# Side-chain changes in a minibinder against a DUF2795 protein

A binder for this site must accommodate charged, polar and nonpolar groups on the same, largely helical surface. Covering the nonpolar groups is generally favorable, but taking water away from a charge is costly unless a partner replaces it. The target is a DUF2795 domain-containing protein from unclassified Halobacteriales, and the design is a 93-residue minibinder. All structures and binding effects described here are inferred by computation, not observed.

Target sequence: MRINDTYDAFEQTYSYPVDRETVIETMGDRTVESPHGTNETIAEILTRAETETYETSRDLCDVFAGHLSDQYIGRKFYDDRGDNVGTTPNTRT

Starting binder sequence: SPFALIRAYLQFAREVRRAGGDPRRALQAINRLRLRLLRHARPSQAGLVERIREAAKRVNARFFSPEDAERLNFIVDISFSLVDYWLDKAARQ

Here is the predicted structure of the unmutated complex.
Amino acid sequence: MRINDTYDAFEQTYSYPVDRETVIETMGDRTVESPHGTNETIAEILTRAETETYETSRDLCDVFAGHLSDQYIGRKFYDDRGDNVGTTPNTRT
Amino acid sequence: SPFALIRAYLQFAREVRRAGGDPRRALQAINRLRLRLLRHARPSQAGLVERIREAAKRVNARFFSPEDAERLNFIVDISFSLVDYWLDKAARQ
């Protein structure tokens, strides 16, 4: 899927609020096209995020866009905390 | 208003300059720029949004190595894809 087609699918497919499990179950195996030719599935992208429930399509699209880039960031952008941090910490208390 | 968008860009430029070469802070600045544009941009301002995208990429190129700037600027392009999506959708309504 192209990125804009993914935004359309998120807006058109679900009634909101929707949980991450529903999105992964219905759409998670779909591959998102990348300008670098390295593609990820929607499941791979969303499971890196801490957010598990999306109140609107804009919330889901924002989480998706924010984590689509994680594989392109590289280890240098995470170096203070060691390996495998992946994303900006977003733990809720 | 065009002043809100120009202010958002100037805030981004200041935040990247103050990042002191820390790409995590530059990523946070990109995210804030996206959110400010989503809040304030109107469909008639798509040209200004495009100019801001190009200017933001030049700011990253100024304050980061070519390698780090390339990665940051890919993330700028992803972030602006969401802004462009919602502006285009609003223009069609």
């Amino acid at each position: 899927m192209r990125i804009n087609d993914t935004y359309d699918a998120f807006e058109q497919t679900y009634s909101y609020p929707v949980d991450r499990e529903t999105v992964i179950e219905t759409m998670g195996d779909r591959t998102v096209e990348s300008p670098h030719g390295t593609n990820e599935t929607i499941a791979e992208i969303l499971t890196r995020a801490e957010t598990e429930t999306y109140e609107t399509s804009r919330d889901l699209c924002d989480v998706f866009a924010g984590h689509l880039s994680d594989q392109y960031i590289g280890r240098k952008f995470y170096d203070d905390r060691g390996d495998n941090v992946g994303t900006t910490p977003n733990t809720r208390t | 208003s065009p002043f809100a968008l120009i202010r958002a860009y100037l805030q981004f430029a200041r935040e990247v300059r103050r990042a002191g070469g820390d790409p995590r802070r530059a990523l946070q600045a990109i995210n804030r720029l996206r959110l400010r544009l989503l809040r304030h941009a109107r469909p008639s301002q798509a040209g200004l949004v495009e100019r801001i995208r190009e200017a933001a990429k030049r700011v990253n190129a100024r304050f980061f190595s070519p390698e780090d700037a390339e990665r940051l600027n890919f993330i700028v392009d992803i972030s602006f894809s969401l802004v462009d999506y919602w502006l285009d959708k609003a223009a069609r309504q």

Each trial changes the parent sequence, meaning the best binder design so far, and is compared with it.

## Trial 1: arginine 71 to phenylalanine and isoleucine 75 to threonine

In binder helix 4, Arg71 rests against target Phe77 and Ile75 against target Ile73. Changing both is predicted to be neutral. Phe71 meets target Tyr72 and Thr75 hydrogen-bonds to target Ser69, so new contacts may offset those lost. Neither change is kept.

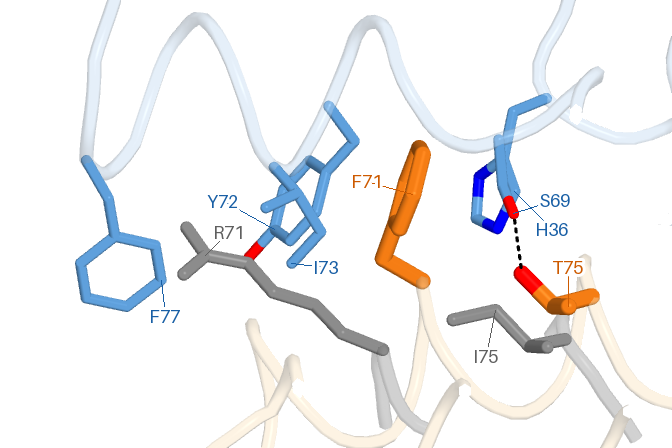
Arginine 71 to phenylalanine and isoleucine 75 to threonine, with old side chains gray, new ones orange, and target residues including Ser69, Tyr72, Ile73 and Phe77 blue. Throughout, dashed lines are the polar contacts of just the one model drawn; the text follows the consensus of the predictions, so the two can differ.

## Trial 2: tyrosine 85 to isoleucine

Binder Tyr85, in helix 4, lies against target Tyr7 and Asp8 and hydrogen-bonds to Asp8 and Glu11. Isoleucine here is predicted to be deleterious. Of those partners it retains only Tyr7, and the hydrogen bond from binder Ser81 to that residue also disappears. The lost polar interactions probably outweigh the packing gained elsewhere.

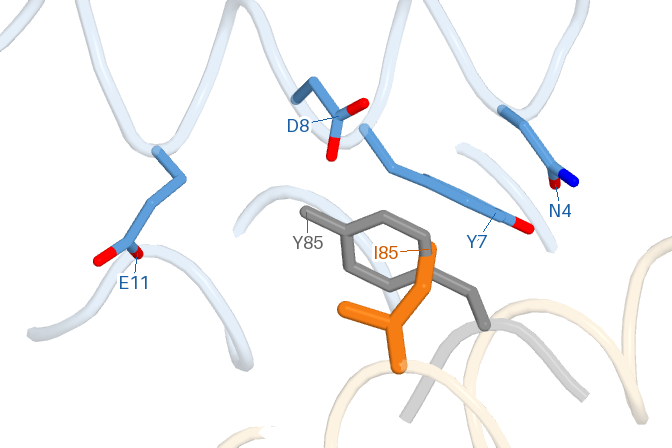
Tyrosine 85 to isoleucine, beside target Asn4, Tyr7, Asp8 and Glu11.

## Trial 3: arginine 24 to valine and alanine 56 to valine

Binder Arg24, in helix 2, touches target Phe77 and forms a salt bridge with Asp80, while binder Ala56, in helix 3, has no lasting target contact. The pair of changes is predicted to be neutral and is not retained. Val24 meets target Tyr78, and a new salt bridge from binder Asp22 to target Arg81 may help compensate for lost charge pairing.

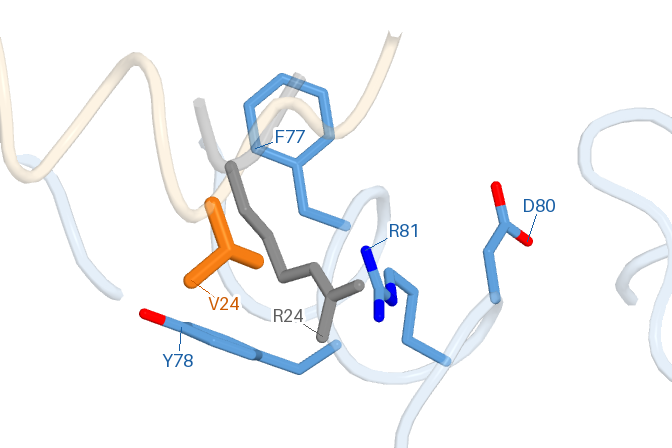
Arginine 24 to valine, with target Phe77, Tyr78, Asp80 and Arg81.

## Trial 4: arginine 34 to methionine

From helix 2, binder Arg34 forms a salt bridge with target Asp62. The change to methionine is predicted to be deleterious. The modelled arrangement is too uncertain to assign new contacts, but a plausible cause is that methionine offers length without a charge to match the carboxylate.

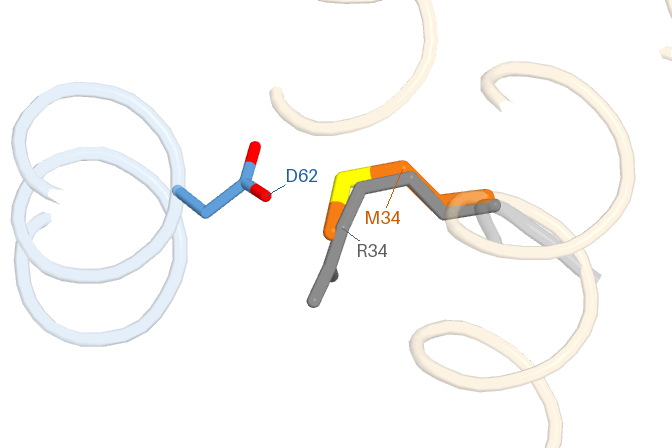
Arginine 34 to methionine, with target Asp62.

## Trial 5: aspartate 68 to glutamate

Binder Asp68, in helix 4, contacts target Lys76 and Phe77 and pairs with the lysine's charge. Lengthening it to glutamate is predicted to be neutral, and the parent sequence stands. Glu68 keeps only the Phe77 contact, which suggests that this salt bridge contributes little.

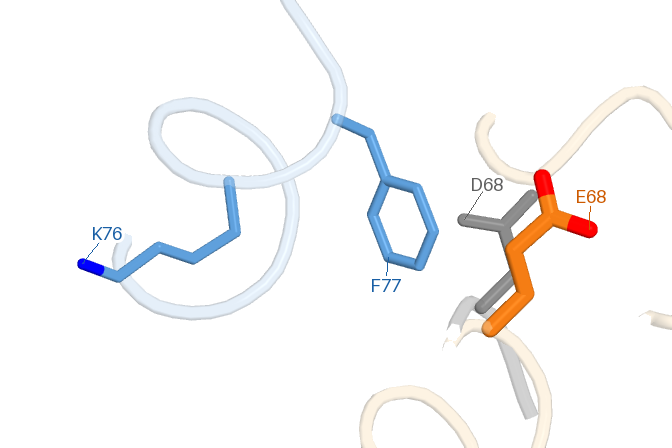
Aspartate 68 to glutamate, near target Lys76 and Phe77.

## Trial 6: leucine 82 to phenylalanine

Binder Leu82, in helix 4, sits against target Tyr7, Cys61 and Asp62. Phenylalanine is predicted to be deleterious. It touches the same residues, but binder Ser81 loses its hydrogen bond to target Tyr7. The rigid ring may fit this space less well and disturb its neighbors.

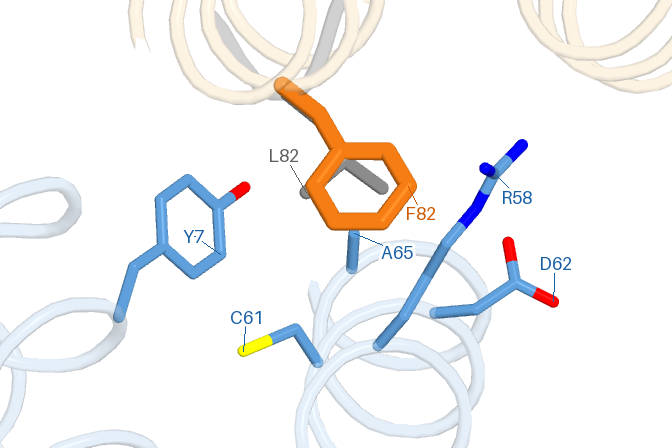
Leucine 82 to phenylalanine, among target Tyr7, Cys61, Asp62 and Ala65.

## Trial 7: arginine 34 to tyrosine

This change replaces the binder arginine that pairs with target Asp62 with an uncharged aromatic residue. It is predicted to be neutral and is not carried forward. Tyr34 hydrogen-bonds to Asp62 and leans on target Pro89, while binder Trp86 gains contact with target Cys61. A long hydrogen-bond donor with added packing can apparently stand in for the salt bridge.

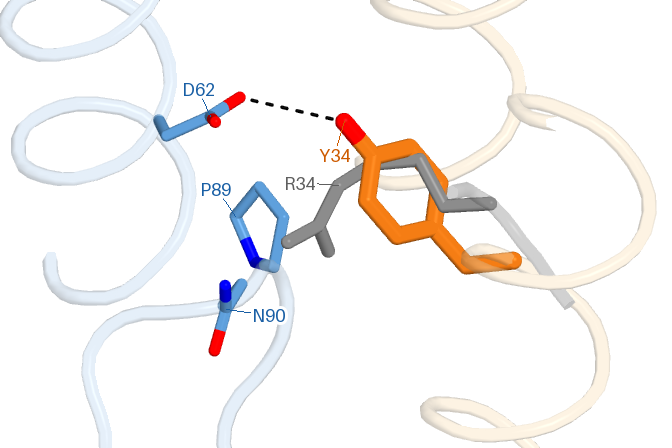
Arginine 34 to tyrosine, with target Asp62, Pro89 and Asn90.

## Trial 8: tyrosine 85 to threonine

Threonine keeps a hydroxyl but removes the ring with which binder Tyr85 spans target Tyr7, Asp8 and Glu11. The change is predicted to be strongly deleterious. No reliable binding geometry emerges. Threonine is probably too short to reach the acidic residues, and it offers even less packing surface than isoleucine.

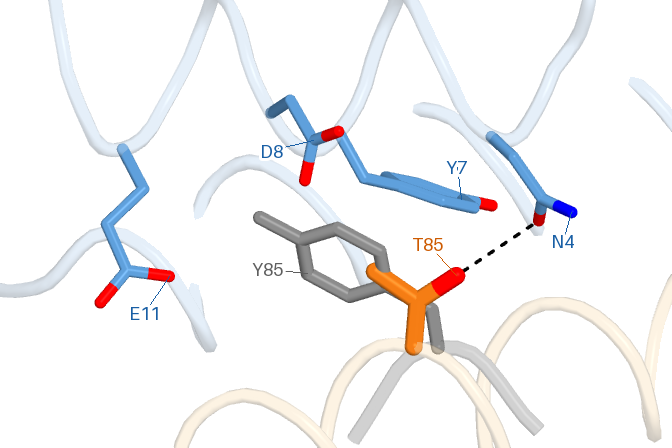
Tyrosine 85 to threonine, with target Asn4, Tyr7, Asp8 and Glu11.

## Trial 9: arginine 34 to leucine

Leucine puts a branched hydrocarbon where binder Arg34 meets the charge of target Asp62. This is predicted to be deleterious. Its contacts cannot be placed with confidence, although the outcome agrees with that for methionine and suggests that the position needs a polar group able to reach Asp62.

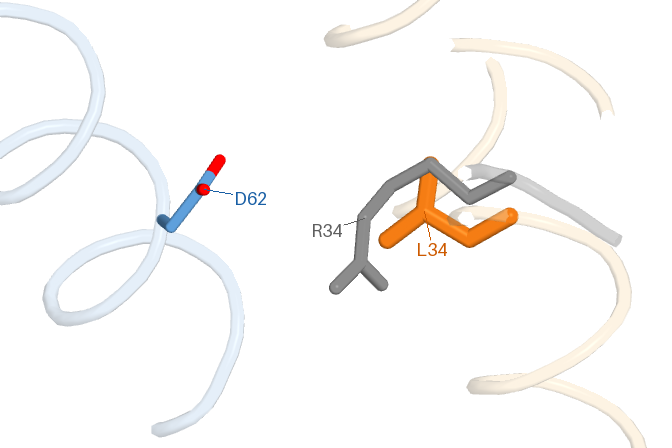
Arginine 34 to leucine, with target Asp62.

## Trial 10: leucine 35 to arginine

Binder Leu35, in helix 2, only grazes target Asp62. Arginine at this position is predicted to be strongly beneficial, and the variant becomes the parent sequence. Arg35 lies against Asp62 and forms a salt bridge with it, while binder Leu38 gains contact with target Arg58. The likely advantage is that an underused nonpolar position now joins binder Arg34 in complementing the carboxylate.

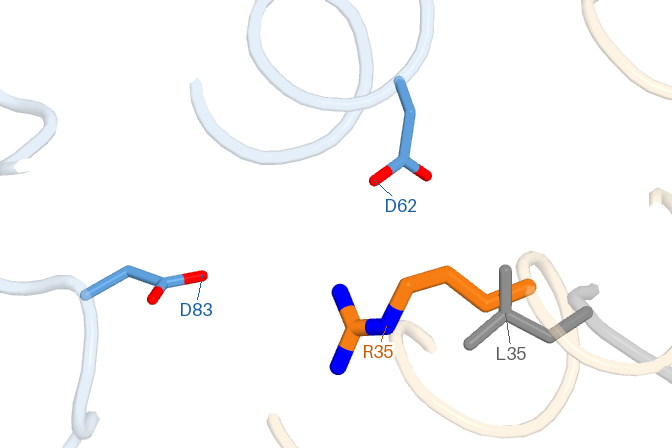
Leucine 35 to arginine, with target Asp62 and Asp83.

## Trial 11: arginine 24 to glycine and leucine 82 to phenylalanine

In the new parent sequence, Arg24 touches target Phe77 and Asp79, and Leu82 touches target Tyr7, Cys61, Asp62 and Ala65. Together the changes are predicted to be strongly deleterious. Gly24 makes no persistent contact, and although Phe82 keeps the leucine's partners, binder Ser81 again loses its hydrogen bond. Glycine may compound a poor phenylalanine fit by loosening helix 2, but its effect is not isolated.

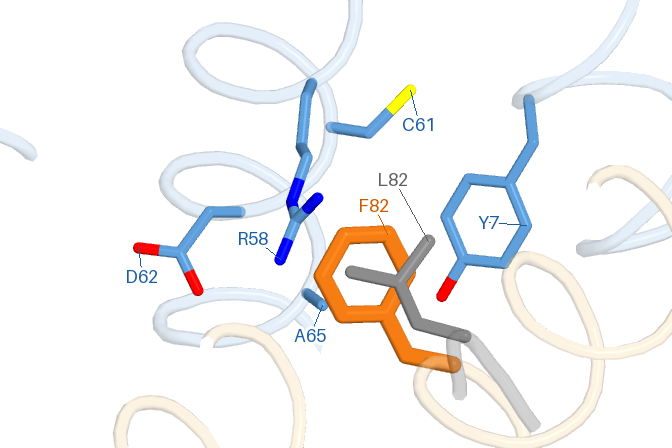
Leucine 82 to phenylalanine, with target Tyr7, Arg58, Cys61, Asp62 and Ala65.

## Trial 12: arginine 34 to asparagine

Binder Arg34 now shares target Asp62 with binder Arg35. Shortening it to asparagine is predicted to be strongly deleterious. Asn34 has no stable partner, the binder shifts, Arg35 loses its salt bridge, and a backbone hydrogen bond between binder Leu38 and target Arg58 disappears. Polarity without reach seems insufficient.

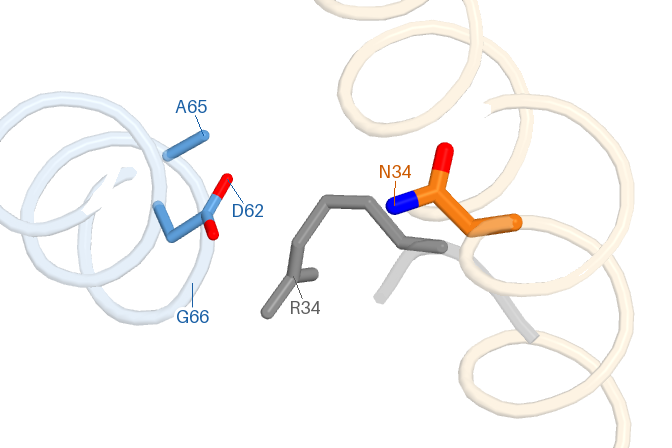
Arginine 34 to asparagine, with target Asp62, Ala65 and Gly66.

## Trial 13: serine 81 to glutamine

In helix 4, binder Ser81 hydrogen-bonds to target Tyr7. The change to glutamine is predicted to be strongly beneficial and joins Arg35 in the parent sequence. Gln81 rests on target Ile3 and hydrogen-bonds to Asn4. Binder Trp86 also gains contact with target Glu11, while binder Leu82 leaves target Asp62. The longer side chain probably helps by supplying both packing and a polar bond near the target's amino terminus.

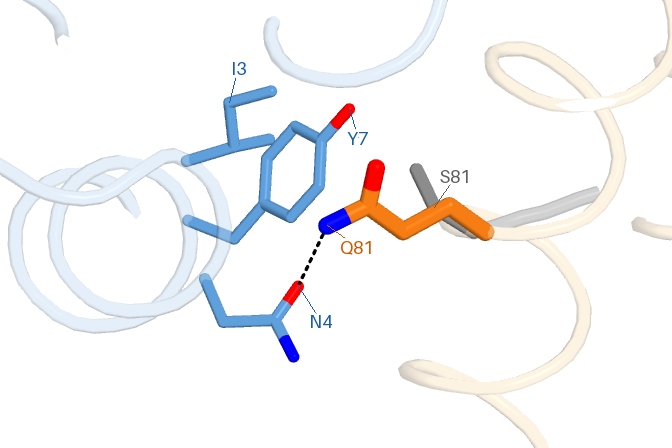
Serine 81 to glutamine, beside target Ile3, Asn4 and Tyr7.

## Trial 14: arginine 34 to asparagine, with Gln81 present

In this parent sequence, Arg34 engages target Asp62 through both a salt bridge and a hydrogen bond to its backbone. Asparagine is again predicted to be strongly deleterious. Asn34 holds no consistent contact, the binder moves, and its Arg35 disengages from Asp62. Contacts gained elsewhere do not compensate, suggesting that Arg34 helps keep its neighbor in place.

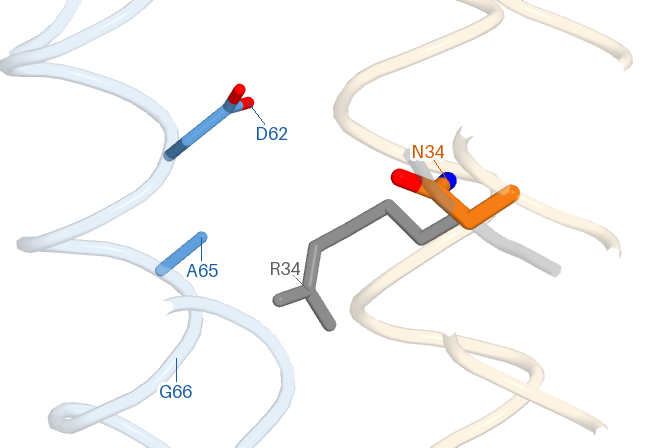
Arginine 34 to asparagine, shown with target Asp62, Ala65 and Gly66.

## Trial 15: proline 23 to tyrosine and arginine 35 to histidine

Binder Pro23, in helix 2, touches target Lys76 and Phe77, while binder Arg35 contacts target Pro89 and pairs with Asp62. The combination is predicted to be strongly deleterious. The binder shifts, Tyr23 finds no regular partner, and His35 makes only a hydrogen bond to Asp62. Shorter and mostly uncharged, histidine is probably a poor substitute for arginine, though either change could contribute.

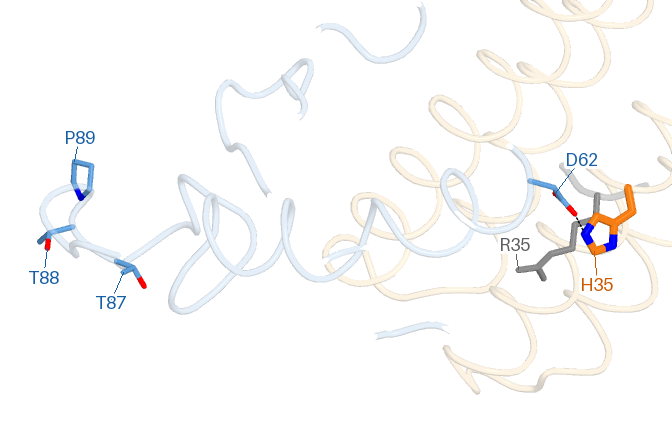
Arginine 35 to histidine, with target Asp62, Thr87, Thr88 and Pro89.

## Trial 16: leucine 82 to isoleucine

Binder Leu82 now nestles against target Tyr7, Cys61 and Ala65. Its isomer isoleucine is predicted to be strongly deleterious. Ile82 keeps Tyr7 and Cys61 but loses Ala65, and binder Arg35 separates from target Asp62. Branching closer to the backbone may alter how the helices seat, so, as with phenylalanine, nonpolar character alone seems inadequate.

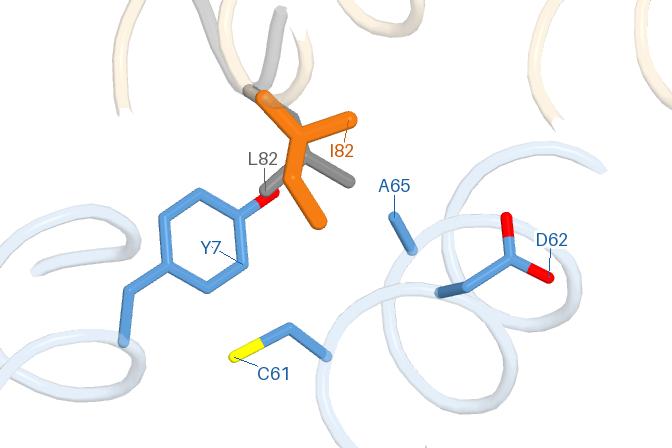
Leucine 82 to isoleucine, among target Tyr7, Cys61, Asp62 and Ala65.

## Trial 17: arginine 35 to alanine

Alanine truncates the binder side chain that touches target Pro89 and forms a salt bridge with Asp62. The change is predicted to be deleterious. Ala35 scarcely reaches Asp62, and binder Pro23 and Gln81 lose contact with target Lys76 and Ile3, respectively. This single change supports the inference that arginine's length and charge matter here.

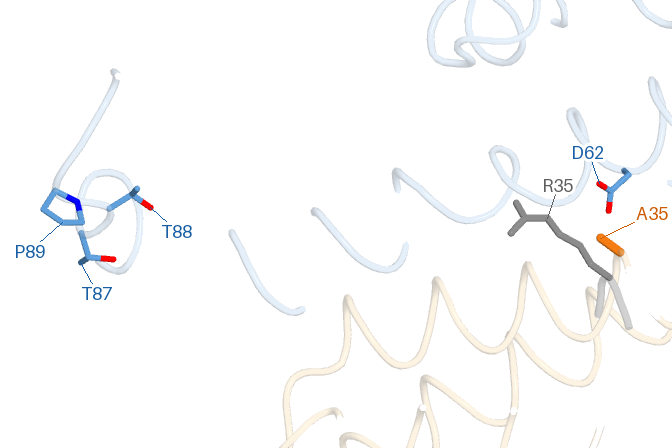
Arginine 35 to alanine, with target Asp62, Thr87, Thr88 and Pro89.

## Trial 18: proline 23 to glutamine and asparagine 31 to aspartate

Along binder helix 2, Pro23 lies against target Lys76 and Phe77, and Asn31 just brushes target Gly66. Changing both is predicted to be deleterious. Gln23 and Asp31 make only marginal contact with Phe77 and Gly66, respectively, and the binder shifts, withdrawing its Arg24, Arg71 and Leu72 from Phe77. Lost proline packing or added negative charge near an acidic target could be responsible, and the trial does not separate them.

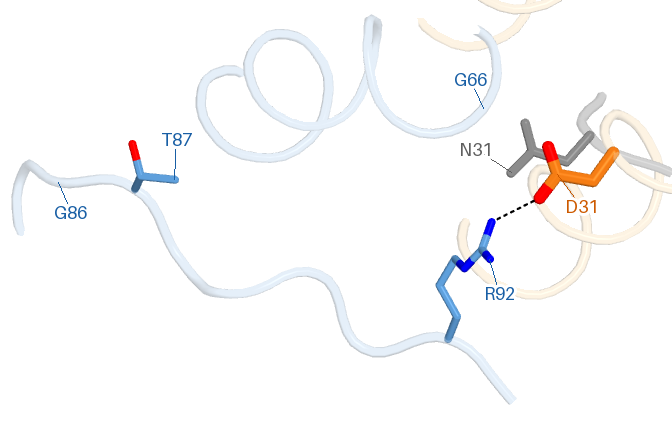
Asparagine 31 to aspartate, with target Gly66, Gly86, Thr87 and Arg92.

## Trial 19: phenylalanine 74 to valine and tryptophan 86 to methionine

In binder helix 4, Phe74 contacts target Pro35, His36, Ser69 and Tyr72, and Trp86 contacts target Glu11 and Arg58. The pair of changes is predicted to be beneficial, and both are kept. Val74 touches only Tyr72, while Met86 lies against target Arg58 and Cys61. The binder shifts, bringing its Ile75 and Ile78 onto Tyr72 and giving up some contact with target Lys76 and Phe77. Smaller side chains may let the helix settle more favorably, but neither change can be credited alone.

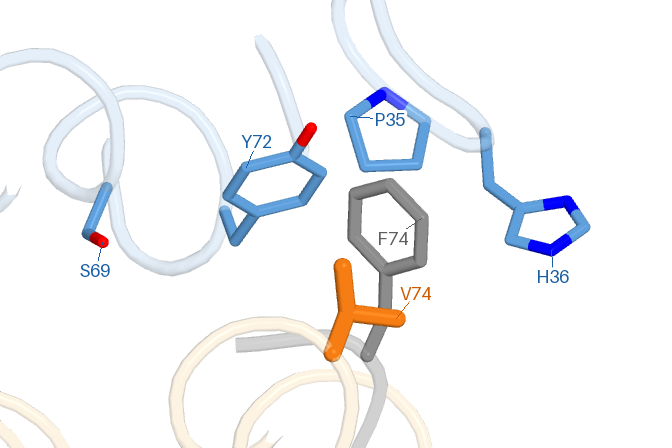
Phenylalanine 74 to valine, with target Pro35, His36, Ser69 and Tyr72.

## The resulting design

The best design combines leucine 35 to arginine, serine 81 to glutamine, phenylalanine 74 to valine and tryptophan 86 to methionine. Relative to the start, this set is predicted to be strongly beneficial, and the interface is modelled with confidence.

Final binder sequence: SPFALIRAYLQFAREVRRAGGDPRRALQAINRLRRRLLRHARPSQAGLVERIREAAKRVNARFFSPEDAERLNVIVDISFQLVDYMLDKAARQ

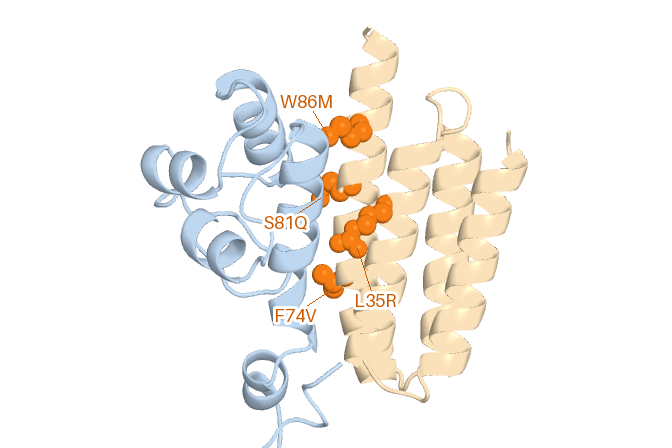
The whole final complex, with the target pale blue, the binder pale orange and side chains that differ from the start as orange spheres.

## What the predictions favor at this site

On binder helix 2, the predictions favor long, positively charged side chains at positions 34 and 35, both directed at target Asp62. Tyrosine is tolerated at 34 in the starting design, whereas nonpolar or short replacements are disfavored. Binder Leu38 adds contact with target Arg58, and binder Pro23 and Leu27 cover target Ile73.

On helix 4, they favor polar side chains with enough reach: Gln81 for target Ile3 and Asn4, and Tyr85 for target Tyr7 and Asp8. Binder Lys89, which is never varied, pairs with target Glu11. Leucine is the preferred shape tested at 82, against target Tyr7 and Cys61. Binder Val74 and Met86 are favored as a pair, with Ile75 and Ile78 completing the nonpolar packing around target Tyr72. Binder positions 24, 68 and 71 appear more permissive.

The predictions argue against removing the binder's polar reach to target Asp62, shortening its Tyr85, or replacing its Leu82 with isoleucine or phenylalanine. Replacing binder Pro23, or introducing Gly24 or Asp31, also warrants caution, although that evidence comes only from paired changes.